# Editing an antibody against an HK97 gp10 family phage protein

The starting design was an antibody Fv that sat against a largely helical surface of its target, an HK97 gp10 family phage protein from Propionibacteriales. Every structure and every verdict on binding here was computed rather than measured.

Target: MTSSRAEDARRRLELAEQQARREAGEAQVLIDEFVAEARRRGMPTVPLKARTLDGHLVKTDKRGWYLRQNHSIAIDEDVGYHYLVVPGGFMERIRGVQLPGTQPTLVIGRGGRDGETGYLREFLGWVLEGRVNQKD

Starting design: VH: QVQLQESGPGLVKPSQTLSLTCSFSGFSESILRNPWGWIRQPSGKGLEWLAHIYLSGRTDYNPSLKSRLTISKDTSKNQVSLKITSVTAADTAVYFCARIGALTRSLESWGQGTLVTVSS VL: DIQMTQSTSSLSASVGDRVTITCRASQSVGAELNWYQQKPGKAVKLLIYWSNKLQSGVPSRFSGSGSGTDYTLTISSLQQEDFATYFCQQGFDDSFTFGQGTKLEIK

The two are predicted to dock like this:
């Protein structure tokens, strides 16, 4: 009985992880199409900056487009998805950070403490309309 | 490079289930990632969207037909299928499958269509 | 449910004419309005997406305009191959809907 419940719990987690990967696949299709359209329109990329958990703005290794007005999420020019709040210490403030890829989601800001919650597709559309400020 | 081909029974009797399959060739993993949809057109009439299916298995259905429609996909066979239960003469139409642009929400590529007639 | 209306079901024109086809939505569709061309024996072809963006491979004589509820497709100088039926479609919500179609015929 105990091992059967534990096995069921592992199966549910596995199914949830599988669903998250499928959702990320849908989100990646949107991102791929966004980058193709942004390039077709000649929309320039900017150097992406991140913010440390203690609030400092730092350089990153990526260029792309910010998705939200608070610059918390961006798409890089190589179709990567990045959350721009990073752990960082004193040296990261001086040298910058390398951004790890983040699994994209169809809804942005779910469960977040600040910023807008909304559909990725809508934020991408607003960027294409020039409604998201790309300057720091 | 990618070709879409609908396959259906041609003739179906009233009250039966209509089954349609959309097959695609020119295999690419990106083709499997797009949403896919079904549209129909009765003779001399307009286009009616029926359903679409996403990579995750999530589906959207035409609300007026939702109780009779099932869309599914089989990625191992590069196929998307539609079933319509309890058919009547009103279901006589040319049926199209299409690839949907996820960002544009447009029907970017269409099959040639297959005629299904519902008749005794 | 967002209804799409093409008030003209049939339109006669000659080669070289400028043709305008209209589409009206029952509520704003936020410029998420697409246009299609249908010819007998051929696959339906996407012409315009997002109201005014020309699909790759579509001749530049096709253009789209509009916002909110009112949209138009324009063919600046009609060619023999443009005689077809044209449909609008909204992509704003999860339930796509089409206009009834406008058949463009030889005068």
């Amino acid at each position: 009985m105990t091992s059967s419940r534990a096995e069921d719990a592992r199966r549910r987690l596995e199914l949830a992880e599988q669903q998250a990967r499928r959702e990320a696949g849908e989100a990646q299709v949107l991102i791929d199409e966004f980058v193709a359209e942004a390039r077709r329109r000649g929309m320039p990329t900017v150097p992406l900056k991140a913010r440390t958990l203690d609030g400092h703005l730092v350089k990153t290794d990526k260029r792309g487009w910010y998705l939200r007005q608070n610059h918390s999420i961006a798409i890089d020019e190589d179709v990567g998805y990045h959350y721009l709040v990073v752990p960082g210490g004193f040296m990261e403030r001086i040298r910058g950070v390398q951004l790890p890829g983040t699994q994209p989601t169809l809804v942005i800001g779910r469960g977040g403490r600040d910023g807008e919650t909304g559909y990725l597709r809508e934020f991408l559309g607003w960027v294409l309309e020039g409604r998201v400020n790309q300057k720091d | 490079q990618v070709q879409l081909q609908e396959s259906g029974p041609g003739l179906v009797k009233p009250s039966q289930t209509l089954s349609l399959t959309c097959s695609f060739s020119g295999f690419s993993e990106s083709i499997l990632r797009n949403p896919w949809g079904w549209i129909r057109q009765p003779s001399g009439k307009g286009l009616e969207w029926l359903a679409h299916i996403y990579l995750s298995g999530r589906t959207d259905y035409n609300p007026s037909l939702k109780s009779r429609l099932t869309i599914s996909k089989d990625t191992s066979k590069n196929q998307v299928s539609l079933k319509i239960t309890s058919v009547t003469a009103a279901d006589t139409a040319v049926y199209f499958c299409a690839r949907i642009g996820a960002l544009t929400r447009s029907l970017e590529s269409w099959g040639q269509g297959t005629l299904v007639t519902v008749s005794s | 449910d967002i209804q799409m209306t093409q008030s003209t079901s049939s339109l006669s024109a000659s080669v070289g004419d400028r043709v305008t086809i209209t589409c009206r939505a029952s509520q704003s569709v936020g410029a998420e309005l697409n246009w299609y061309q249908q010819k007998p024996g051929k696959a339906v072809k996407l012409l315009i997406y997002w109201s005014n963006k020309l699909q790759s491979g579509v001749p530049s004589r096709f253009s789209g305009s509009g916002s909110g509820t009112d949209y138009t497709l324009t063919i600046s100088s009609l060619q023999q191959e443009d005689f077809a039926t044209y449909f609008c479609q909204q992509g704003f919500d999860d339930s796509f809907t089409f206009g009834q179609g406008t058949k463009l015929e030889i005068k």

The prefixes H: and L: mark the binder's heavy and light chains, and target residues carry none. Numbering is sequential along each chain, not by an antibody scheme.

At the centre, in CDR-H3, H:L103 nestled among L30, E33, F34 and L124, its backbone hydrogen-bonded to E33 and R121. On one side, CDR-H2 gathered around E26, which formed a salt bridge with H:R58. On the other, L:E32 paired with R121, L:W50 rested on L128, and L:Y49 hydrogen-bonded to E37.

## 1. L:K53E

The CDR-L2 edit L:K53E gave a predicted gain. Lysine had lain against R41, one positive charge beside another. Glutamate formed salt bridges with both R40 and R41, and this switch from repulsion to attraction probably outweighed its closeness to the acidic E37. The variant became the working design.

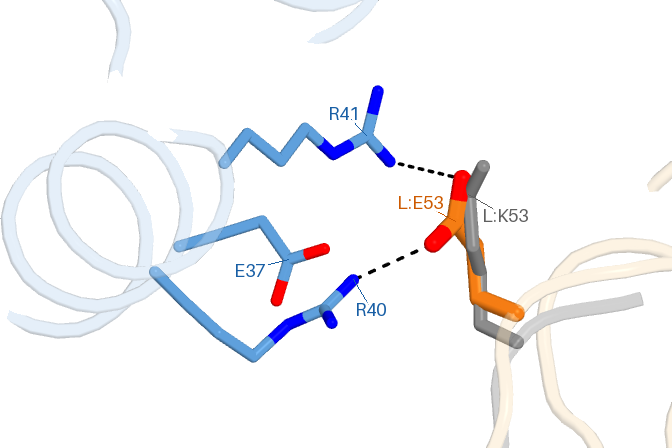
L:K53E, with the old side chain gray, the new one orange, and target residues E37, R40 and R41 blue. The close-ups each come from a single predicted structure, whose polar contacts are dashed; only those that persist from model to model count as bonds in the text.

## 2. L:D94E

L:D94E was predicted to be harmless, scoring about level with the working design. Neither acid made lasting contact with the target from this CDR-L3 position, so the added length presumably mattered little. The edit was not kept.

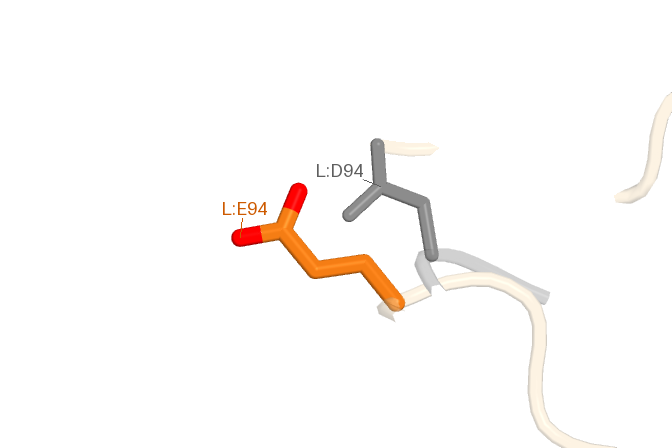
L:D94E, with no target residue near enough to draw.

## 3. H:Y54F, H:S56D and H:A102G

Together, H:Y54F, H:S56D and H:A102G brought a large predicted loss. In CDR-H2, serine had hydrogen-bonded to E26, whereas aspartate confronted it with another negative charge. Phenylalanine only grazed E26, where tyrosine had rested against it. Glycine kept the backbone bond to E33 but lost alanine's contact with L30, and H:L103 lost L30 too. Any of these changes could have contributed, and all were discarded.

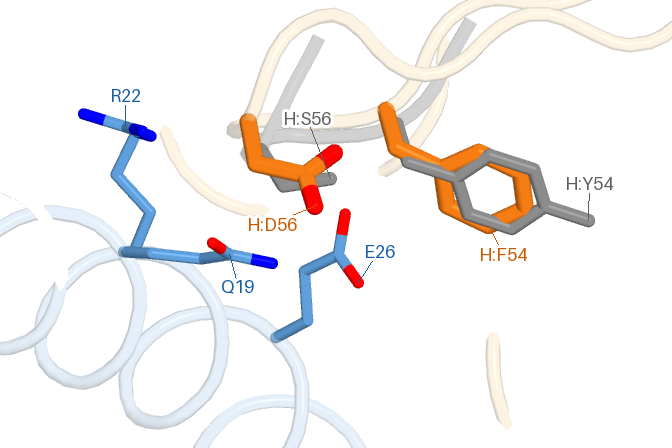
H:S56D and H:Y54F beside target residues Q19, R22 and E26.

## 4. H:N34S, H:A102Y and H:T104I

The variant carrying H:N34S, H:A102Y and H:T104I scored below the working design. In CDR-H3, tyrosine added a hydrogen bond to E26, and isoleucine reached E37. However, the shorter serine in CDR-H1 lost asparagine's hydrogen bond to E33, while H:R33 parted from V29 and L:W50 from E37. The new contacts apparently did not repay the losses, and the edits were dropped.

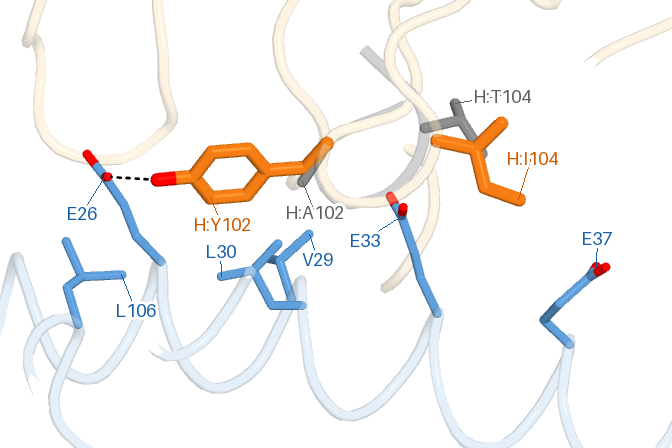
H:A102Y and H:T104I among target residues including E26, L30, E33 and E37.

## 5. H:T104K, H:R105W and L:Y49K

Combining H:T104K, H:R105W and L:Y49K was predicted to be highly damaging. H:K104 gained a salt bridge to E37 but approached the positive R40 and R41. Tryptophan removed a like charge beside R121, along with most of that contact. L:K49 lost tyrosine's hydrogen bonds to E37 and R40. The cost could not be assigned to one edit, and none was kept.

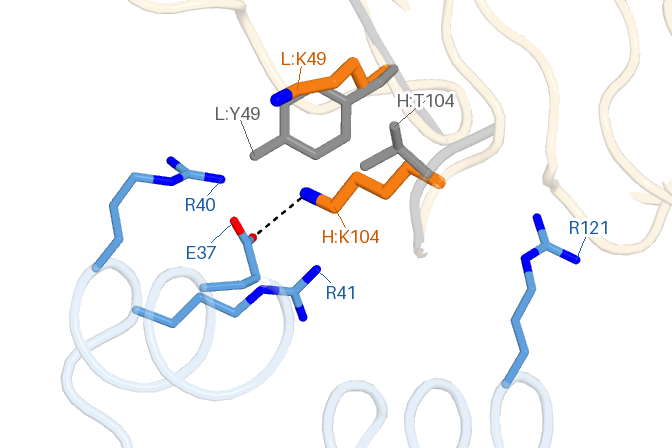
H:T104K and L:Y49K with target residues E37, R40, R41 and R121.

## 6. L:Y49F

On its own, L:Y49F scored far below the working design. Removing the hydroxyl from this framework residue abolished its hydrogen bonds to E37 and R40, leaving the ring only brushing E37. Contacts made by H:Y54, H:A102 and L:W50 also lapsed, suggesting that the hydroxyl helped seat the wider interface. Tyrosine stayed.

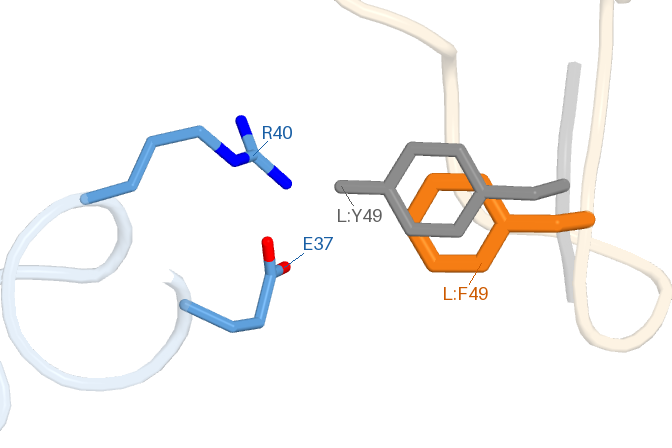
L:Y49F beside target residues E37 and R40.

## 7. H:R33Y

A large predicted loss followed H:R33Y in CDR-H1. Both side chains lay against V29, although H:S56 lost its packing with E26, so the contacts did not readily explain the size of the drop. Arginine had paired with D32 in the starting design, and its charge may have suited this acidic neighbourhood. It was retained.

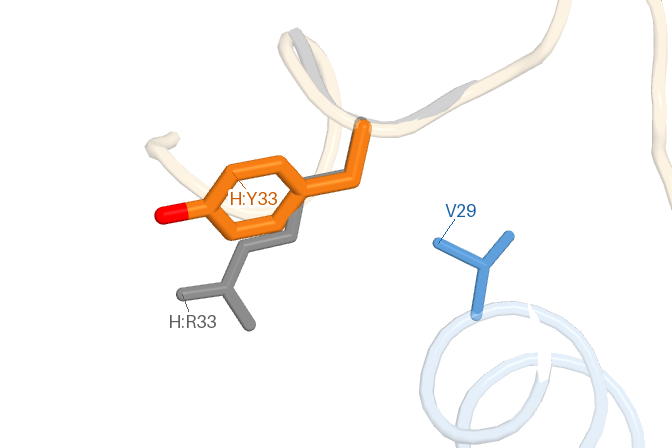
H:R33Y beside target residue V29.

## 8. L:Y49D

L:Y49D was predicted to be very harmful. The complex could not be modelled reliably, so the new contacts were unknown. Aspartate was plausibly too short to replace tyrosine's bonds to E37 and R40, and it might also have repelled E37. The working design stood.

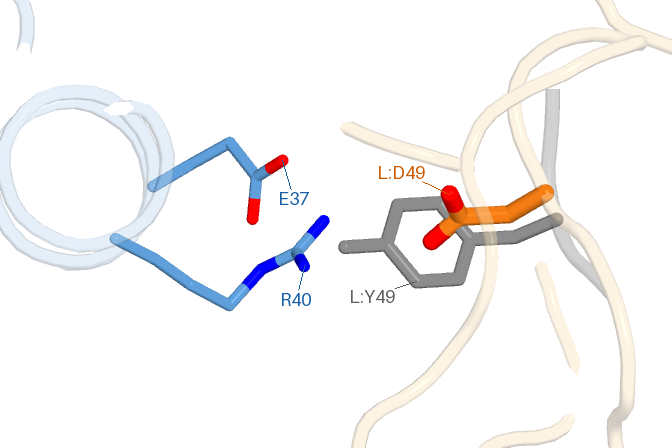
L:Y49D with target residues E37 and R40.

## 9. H:W36M, H:D60F and H:G101R

The combination of H:W36M, H:D60F and H:G101R was predicted to be advantageous. In CDR-H3, arginine lay against E33, which glycine had scarcely reached, and the H:A102 backbone gained a hydrogen bond to R121. The acidic H:E108 no longer sat close to E33, although L:W50 lost its contact with E37.

Arginine plausibly suited this acidic patch. The other edited positions held no persistent target contact before or after, but indirect effects from them could not be excluded. All three edits entered the working design.

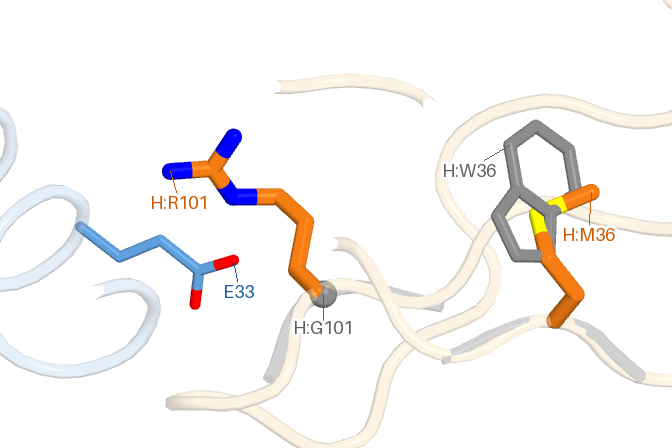
H:G101R and H:W36M with target residue E33.

## 10. H:F60D, H:R101G and L:E53R

Two reversions, H:F60D and H:R101G, together with L:E53R produced a predicted loss. L:R53 gave up the salt bridges to R40 and R41 and returned a positive charge beside R41. Glycine surrendered most of the contact with E33, H:E108 again neared that acid, and H:A102 lost its bond to R121. H:D60 remained off the interface. Poorer charge matching at both patches was a likely cause, and the variant was set aside.

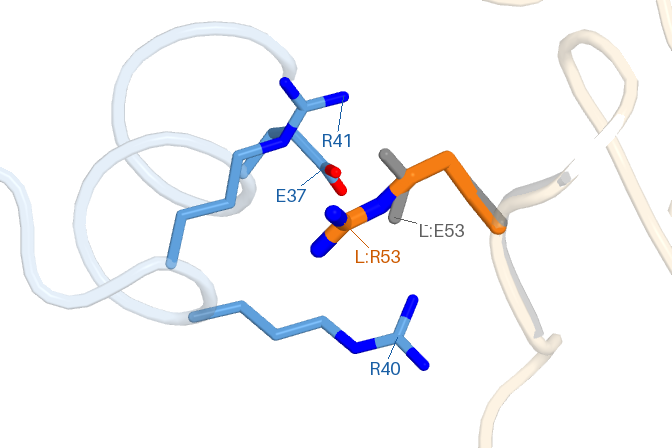
L:E53R beside target residues E37, R40 and R41.

## 11. H:R58K, H:L103I and H:R105A

With H:R58K, H:L103I and H:R105A, the variant scored far below the working design. The original residues had supplied a salt bridge to E26, the central hydrophobic contact and packing against R121, respectively. No dependable placement emerged to show what replaced them. Isoleucine branches closer to the backbone than leucine and may have fitted poorly, but its effect was not isolated. No edit was carried forward.

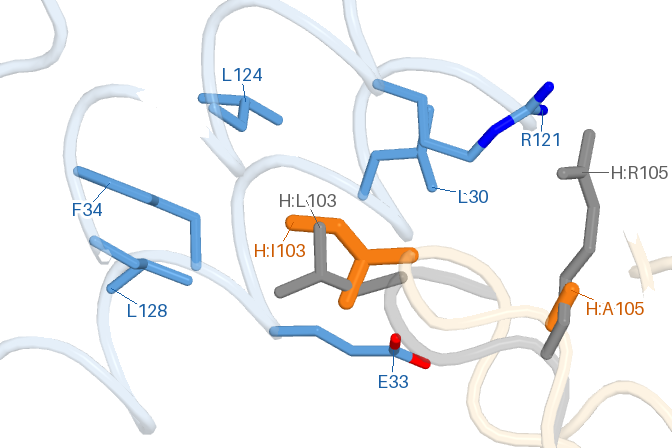
H:L103I and H:R105A with target residues including L30, F34, R121 and L124.

## 12. H:N34S, H:Y54I and H:R105Y

H:N34S, H:Y54I and H:R105Y were jointly predicted to be strongly damaging. Isoleucine still touched E26, and tyrosine met R121 without arginine's like charge. Yet serine again lost the hydrogen bond to E33, H:R58 lost its salt bridge to E26, and H:A102 and L:Y49 lost packing contacts. These scattered losses suggested a loosened interface, and the edits were discarded.

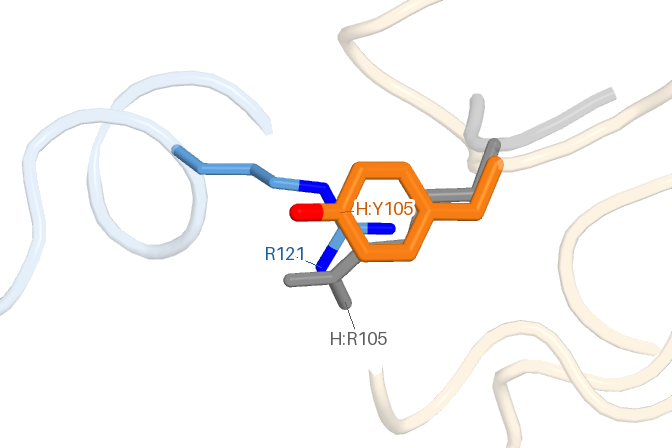
H:R105Y beside target residue R121.

## 13. H:A102N

The single edit H:A102N led to a predicted loss. Like alanine, asparagine touched L30 and made backbone hydrogen bonds to E33 and R121, so the contacts left the result unexplained. A polar amide may have been less suitable than a methyl group beside the hydrophobic L30. Alanine remained.

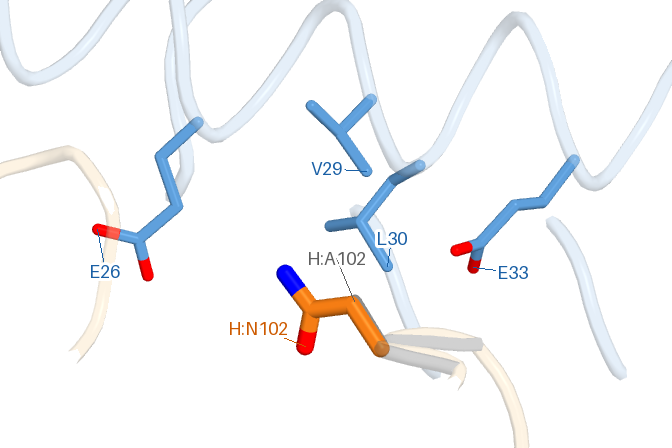
H:A102N among target residues E26, V29, L30 and E33.

## 14. L:D94E

Repeated on the newer working design, L:D94E was predicted to be tolerated, with essentially no change. As before, neither side chain consistently reached the target, and the edit was not adopted.

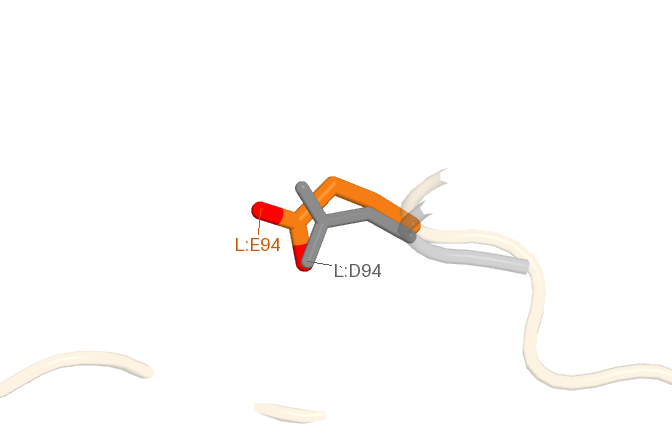
L:D94E, with no target residue within drawing distance.

## The final design and what the target wants

The best design was variant 9, carrying L:K53E, H:W36M, H:D60F and H:G101R. It scored far above the starting design, and its interface was predicted with confidence.

Final design: VH: QVQLQESGPGLVKPSQTLSLTCSFSGFSESILRNPMGWIRQPSGKGLEWLAHIYLSGRTFYNPSLKSRLTISKDTSKNQVSLKITSVTAADTAVYFCARIRALTRSLESWGQGTLVTVSS VL: DIQMTQSTSSLSASVGDRVTITCRASQSVGAELNWYQQKPGKAVKLLIYWSNELQSGVPSRFSGSGSGTDYTLTISSLQQEDFATYFCQQGFDDSFTFGQGTKLEIK

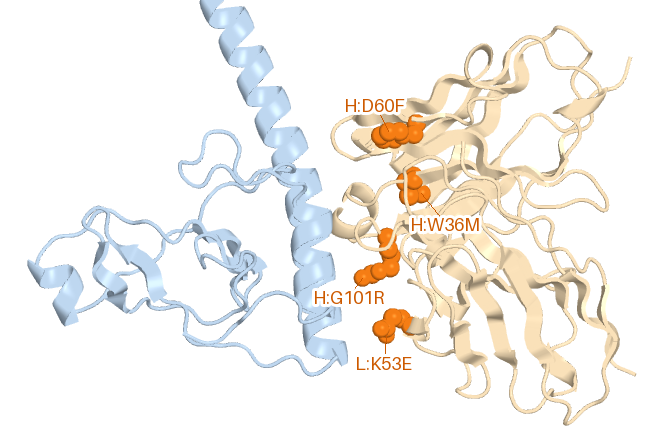
The final complex, with the target pale blue, the binder pale orange, and side chains that differ from the start as orange spheres.

The predictions favored a hydrophobic centre, with H:L103 against L30, F34 and L124 and the small H:A102 beside it, both bonded through their backbones to E33 and R121. Around it they favored complementary charges: L:E53 for R40 and R41, L:E32 for R121, H:R58 for E26 and, less certainly, H:R101 near E33. Hydrogen bonds completed the site, from H:S56 to E26, from H:N34 to E33 and, most clearly, from the L:Y49 hydroxyl to E37 and R40.

Single edits argued for keeping tyrosine at L:49, arginine at H:33 and alanine at H:102. Combined edits suggested avoiding an acid beside E26, a base beside R40 and R41, and new contacts bought at the expense of existing hydrogen bonds.